Scientist: The target is a DUF192 domain-containing protein from unclassified Halobacteriales, possibly a single domain of it: MEIVHQESGEPLATTVEIADTRLARARGLMFRQSIPDDDALVLSYDGQSTRRLHMLFVPFDIDAIWLADGVVQATKRLPAWIGHGRAVADTVVELPVGAADGVEPGDHVRLAQTGQSRSSHVQ

The starting design is an 80-residue minibinder: DEEDEEVEELLEFFEANKEATIREARSNPELRQRMRAAVEHLAEFFVEELEEDPDDEEFEIVLILFEALLEVVQEVDRRR

How does it sit?

Colleague: The structures and outcomes here are all computed, not measured. The binder's first helix lies along target Arg22, Leu23, Ala26 and Arg27 and reaches the loop bearing Met30 and Phe31. Its second covers target Trp81, Ile82 and Leu56, ending in acidic residues near the target's strand residues Arg52 and Arg86. Its third runs from target Arg22 and Arg25 to His54 and Phe57.

Scientist: Binder Glu57, in a loop, only grazes target Arg22. What does E57P do?

Colleague: Predicted affinity is about the same, so the start remains the parent sequence, the one we build on. The proline's backbone hydrogen-bonds to target Arg22, an interaction that needs no glutamate side chain.

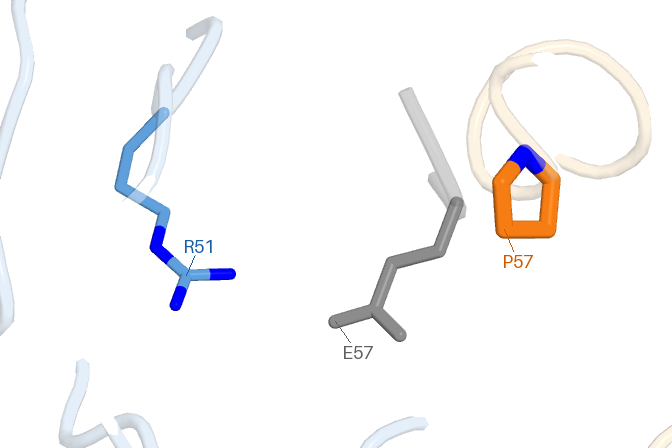
E57P is shown with target Arg51, with the old side chain gray, the new one orange and the target blue. In every panel, a dashed line is a polar contact in that particular model; the discussion ignores those that don't recur across predictions.

Scientist: And F14L+R34K+L42N? Binder Phe14 touches target Phe31 and Phe57, Arg34 meets target Trp81, and Leu42 meets target Leu56.

Colleague: Computed binding goes up, and this becomes the parent sequence. Leu14 keeps only target Phe31, Lys34 and Asn42 keep their predecessors' partners, and binder Glu57 gains a backbone hydrogen bond to target Arg22. The helices may settle better, but no single replacement can take the credit.

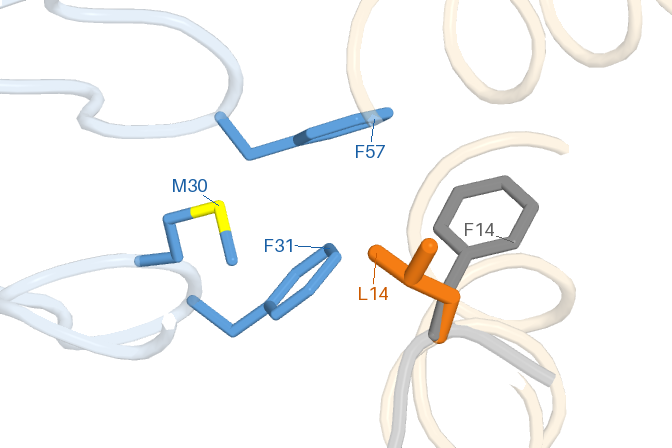
F14L is shown with target Met30, Phe31 and Phe57.

Scientist: What about L10K+F13Y? Leu10 rests on target Leu23, and Phe13 on target Arg27, Met30 and Phe31.

Colleague: The pair is predicted to weaken binding greatly and is dropped. Lys10 hardly reaches target Leu23, while Tyr13 keeps target Arg27 and Phe31 and hydrogen-bonds to the Met30 backbone. A charge in a nonpolar patch may be costly, though the two effects can't be separated.

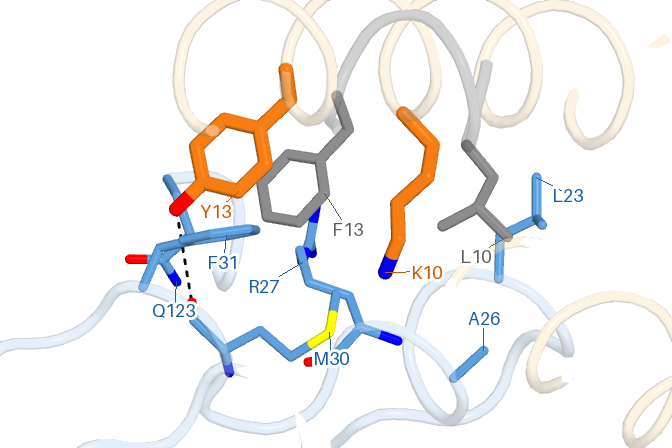
L10K+F13Y is shown with target Leu23, Ala26, Arg27, Met30 and Phe31.

Scientist: Binder Glu57 now has that backbone bond to target Arg22. How does E57W fare?

Colleague: Computed binding holds level, and the parent sequence stays. Tryptophan leans against target Arg22, but binder Ile61 loses that contact and others lapse too, so gains and losses may cancel.

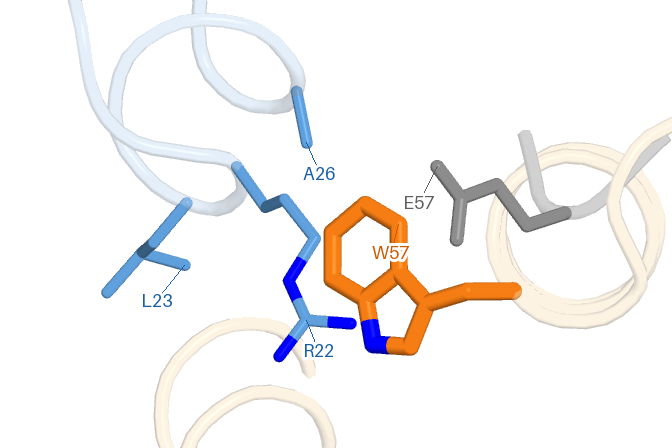
E57W is shown with target Arg22, Leu23 and Ala26.

Scientist: What of F13Q, replacing the ring that spans target Arg27, Met30 and Phe31?

Colleague: That design is less likely to bind, by the model, so Phe13 stays. Glutamine retains only target Phe31, and probably offers nothing to make up for the lost contacts.

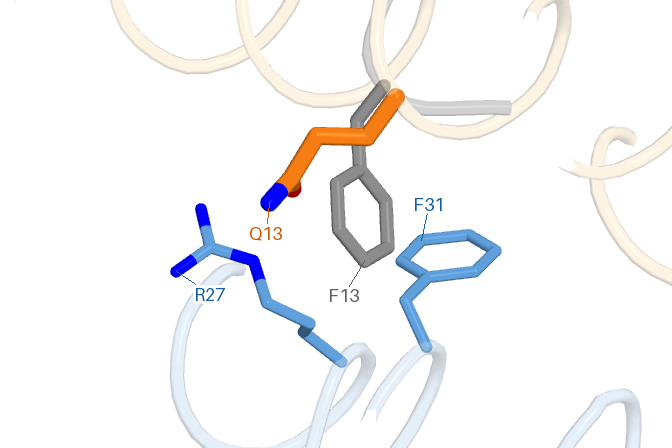
F13Q is shown with target Arg27 and Phe31, the old binder laid onto the new pose.

Scientist: And F13M, at the same patch?

Colleague: Predicted affinity scarcely moves, and the replacement isn't kept. Methionine reaches target Arg27, Met30 and Phe31, suggesting that a flexible nonpolar chain can stand in for the ring.

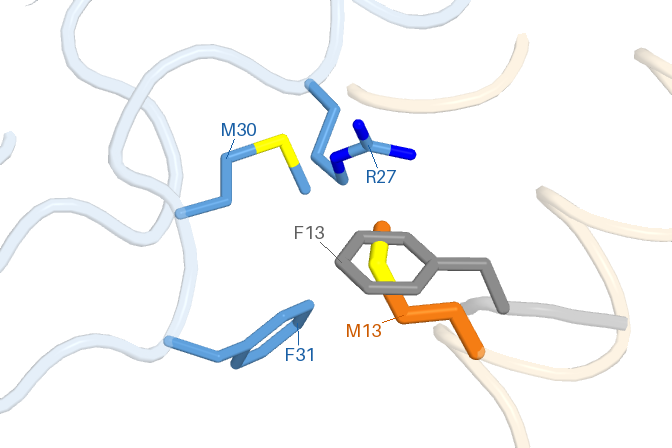
F13M is shown with target Arg27, Met30 and Phe31.

Scientist: Binder Phe45 touches target His84, and Leu69 touches target Phe57. What happens with F45Y+L69R?

Colleague: Predicted affinity decreases sharply, and the parent sequence stands. The binder can't be placed reliably, so its contacts are unknown. Arginine may suit that hydrophobic spot poorly, but the tyrosine could also contribute.

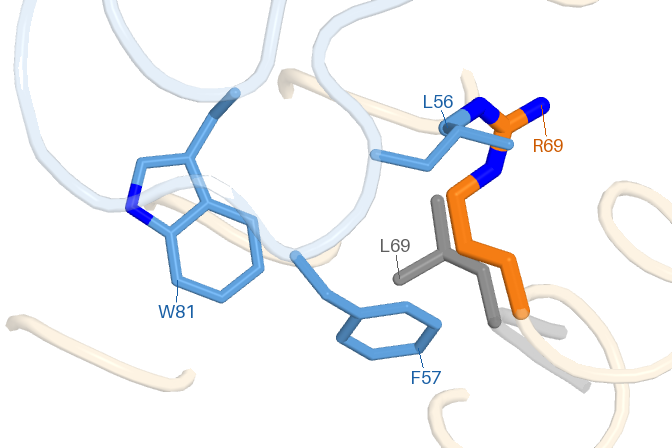
L69R is shown with target Leu56, Phe57 and Trp81.

Scientist: Binder Glu49 forms salt bridges with target Arg52 and Arg86. What about E49W?

Colleague: It is predicted to strengthen binding and joins the parent sequence. Trp49 lies against target Arg52, binder Phe45 gains target Arg52 and Gly85, and binder Glu52 adds a salt bridge to that arginine. An indole ring suits arginine's flat, charged end, and the neighbouring acid probably takes over the charge pairing.

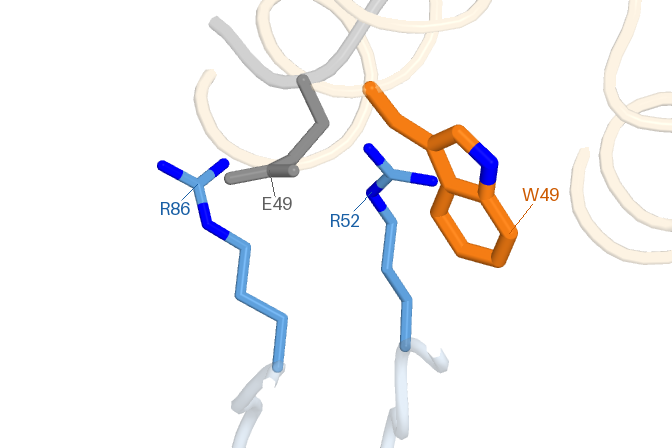
E49W is shown with target Arg52 and Arg86.

Scientist: Phe13 still covers target Arg27, Met30 and Phe31. What does F13E do?

Colleague: Computed binding is essentially unchanged, and Phe13 remains. Glutamate touches target Phe31 and forms a salt bridge with target Arg27, which may repay the lost nonpolar contact as neutral glutamine cannot.

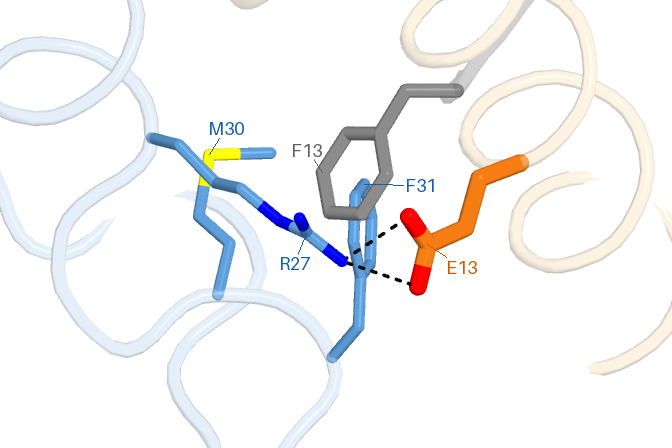
F13E is shown with target Arg27, Met30 and Phe31.

Scientist: And I61A, where the isoleucine meets target Arg22 and Ala26?

Colleague: The design is about as likely to bind, by the model, and isn't adopted. Alanine just brushes target Ala26, so the isoleucine's contacts seem to add little.

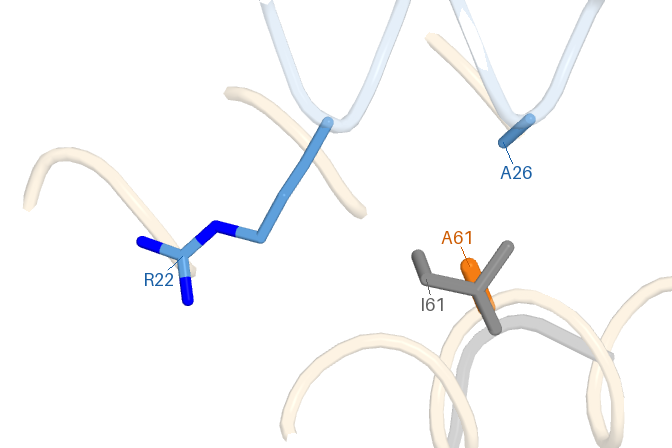
I61A is shown with target Arg22 and Ala26.

Scientist: Glu9 sits against target Leu23, and Lys34 against target Trp81. How about E9F+K34L?

Colleague: There is little change in predicted affinity, so neither is kept. Both new side chains retain the same partners, and extra hydrophobicity apparently brings no net benefit here.

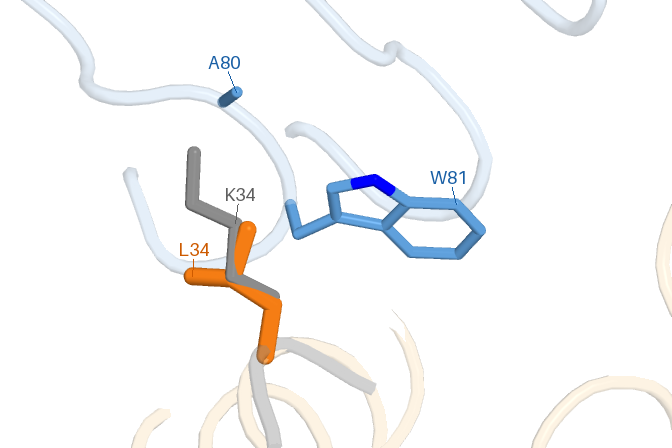
K34L is shown with target Ala80 and Trp81.

Scientist: Binder Val62 touches target His54. What comes of V62A?

Colleague: Predicted affinity increases, making this the parent sequence. Alanine has only slight contact with target His54, while binder Ala38 gains target Ile82. A smaller side chain may ease crowding, though the contacts don't establish that.

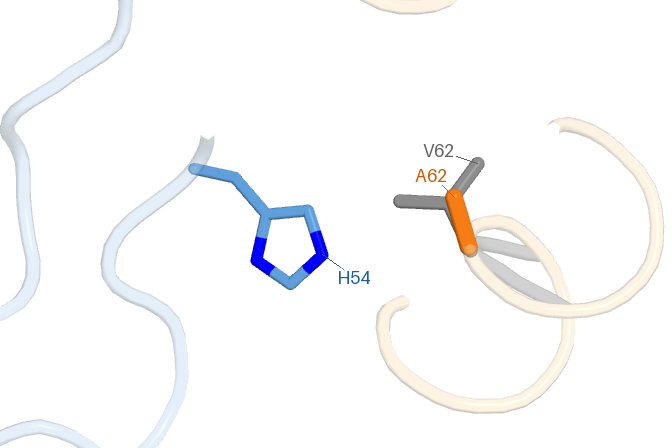
V62A is shown with target His54.

Scientist: What about E6V+I61M? Glu6 has a salt bridge to target Arg22 and touches target Leu23, while Ile61 meets target Arg22 and Ala26.

Colleague: Together they are predicted to improve binding, and both carry forward. Val6 keeps target Leu23 without the salt bridge, Met61 adds that leucine to the earlier partners, and binder Leu10 gains target Ala26. The pair probably covers this helix's nonpolar face more fully.

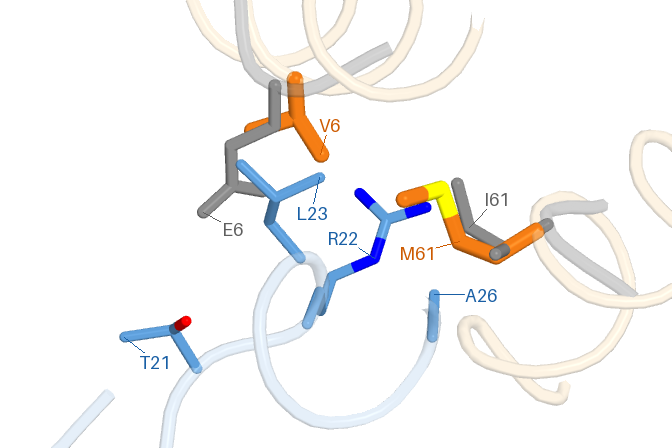
E6V+I61M is shown with target Thr21, Arg22, Leu23 and Ala26.

Scientist: And A62M+L69R? Ala62 skims target His54, and Leu69 rests on target Phe57.

Colleague: Computed binding goes down steeply, so both are discarded. Met62 presses on target His54, and Arg69 on target Leu56 and Phe57. Renewed crowding, a charge against hydrophobic residues, or both could be responsible.

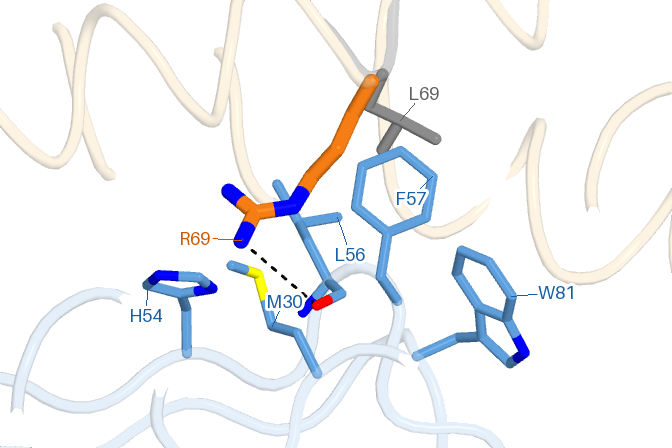
L69R is shown with target Met30, His54, Leu56, Phe57 and Trp81.

Scientist: Binder Ala38 lies against target Trp81 and Ile82. What does A38F do?

Colleague: It is predicted to impair binding, and alanine stays. The ring contacts target Leu56 instead, and binder Phe66 loses its contact there. It may be too bulky for alanine's place beside the loop.

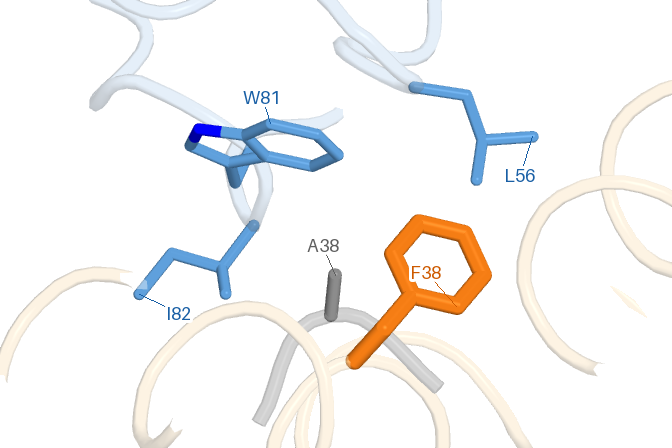
A38F is shown with target Leu56, Trp81 and Ile82.

Scientist: How about L10H+A38P+F46A? Leu10 touches target Leu23 and Ala26, Ala38 that same loop, and Phe46 target His54.

Colleague: This design is far less likely to bind, by the model, and is set aside. His10 keeps only target Ala26, Pro38 adds target Leu56, and Ala46 has no lasting contact. Proline may distort the helix, and the other replacements remove nonpolar surface, so the blame can't be assigned.

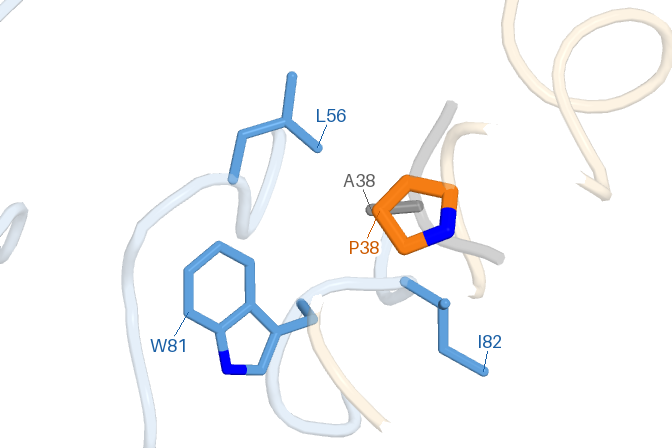
A38P is shown with target Leu56, Trp81 and Ile82.

Scientist: Binder Leu65 contacts target Met30. What happens with L65A?

Colleague: Computed binding goes up, and the parent sequence takes it on. Alanine still touches target Met30. Binder Leu14 gains target Phe57 and Phe46 gains target Leu56, although Leu10 loses target Leu23. Less bulk may let the surrounding residues settle closer.

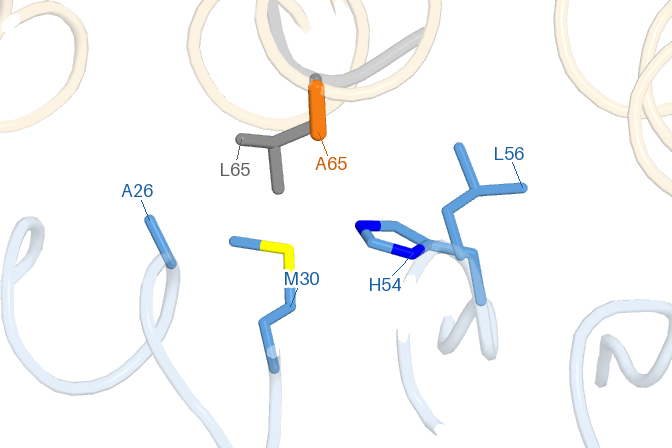
L65A is shown with target Ala26, Met30, His54 and Leu56.

Scientist: And E58Q? Glu58 forms a salt bridge with target Arg25 and touches target Tyr45.

Colleague: Predicted affinity stays about level, so Glu58 remains. Glutamine hydrogen-bonds to target Arg25 and the target's Arg22 backbone, while binder Glu57 picks up the salt bridge, which probably compensates.

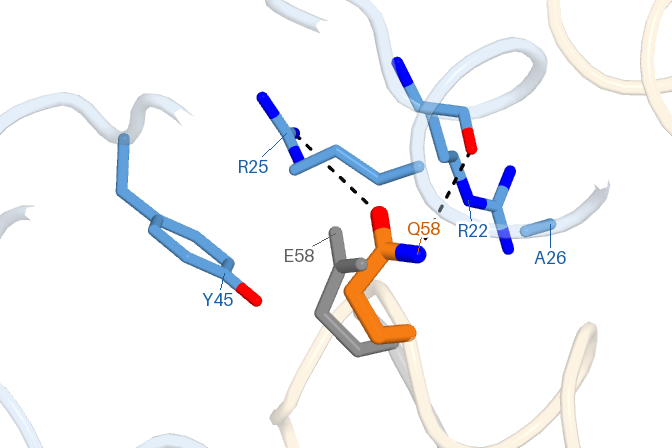
E58Q is shown with target Arg22, Arg25, Ala26 and Tyr45.

Scientist: Which design is best overall?

Colleague: The one with E6V+F14L+R34K+L42N+E49W+I61M+V62A+L65A. Its interface is confidently predicted, and it is far more likely to bind than the start, by the model: DEEDEVVEELLEFLEANKEATIREARSNPELRQKMRAAVEHNAEFFVEWLEEDPDDEEFEMALIAFEALLEVVQEVDRRR

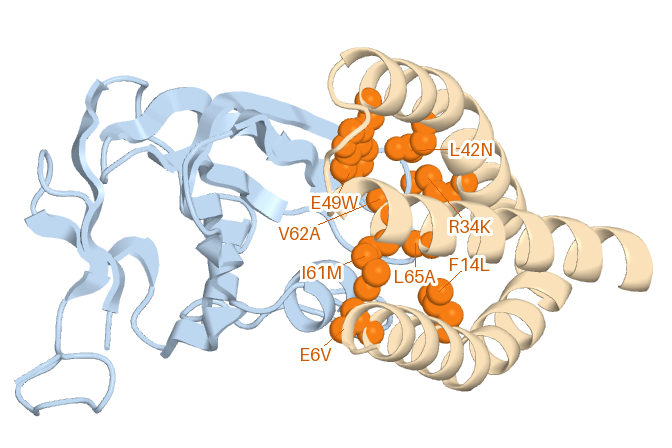
The whole final complex is shown with the target pale blue, the binder pale orange and side chains that differ from the start as orange spheres.

Scientist: So what does this target want from a binder?

Colleague: The predictions favor a largely nonpolar interface edged with acids. Binder Val6, Leu10 and Met61 cover the target's Leu23 and Ala26 patch, Phe13 and Leu14 cover target Met30 and Phe31, and Phe46, Phe66 and Leu69 meet the target's Leu56 and Phe57 loop. Binder position 13 also tolerates methionine, or glutamate paired with target Arg27. Around target Arg52, they favor the binder's aromatic Phe45 and Trp49 backed by Glu52, Asp53 and Asp56, while binder Glu58 and Glu60 pair with target Arg25 and Arg22.

They also favor small side chains at binder positions 38, 62 and 65. They argue against phenylalanine at 38 and glutamine at 13, and less certainly against arginine at 69, polar residues at 10 and proline at 38, which appear only alongside other replacements.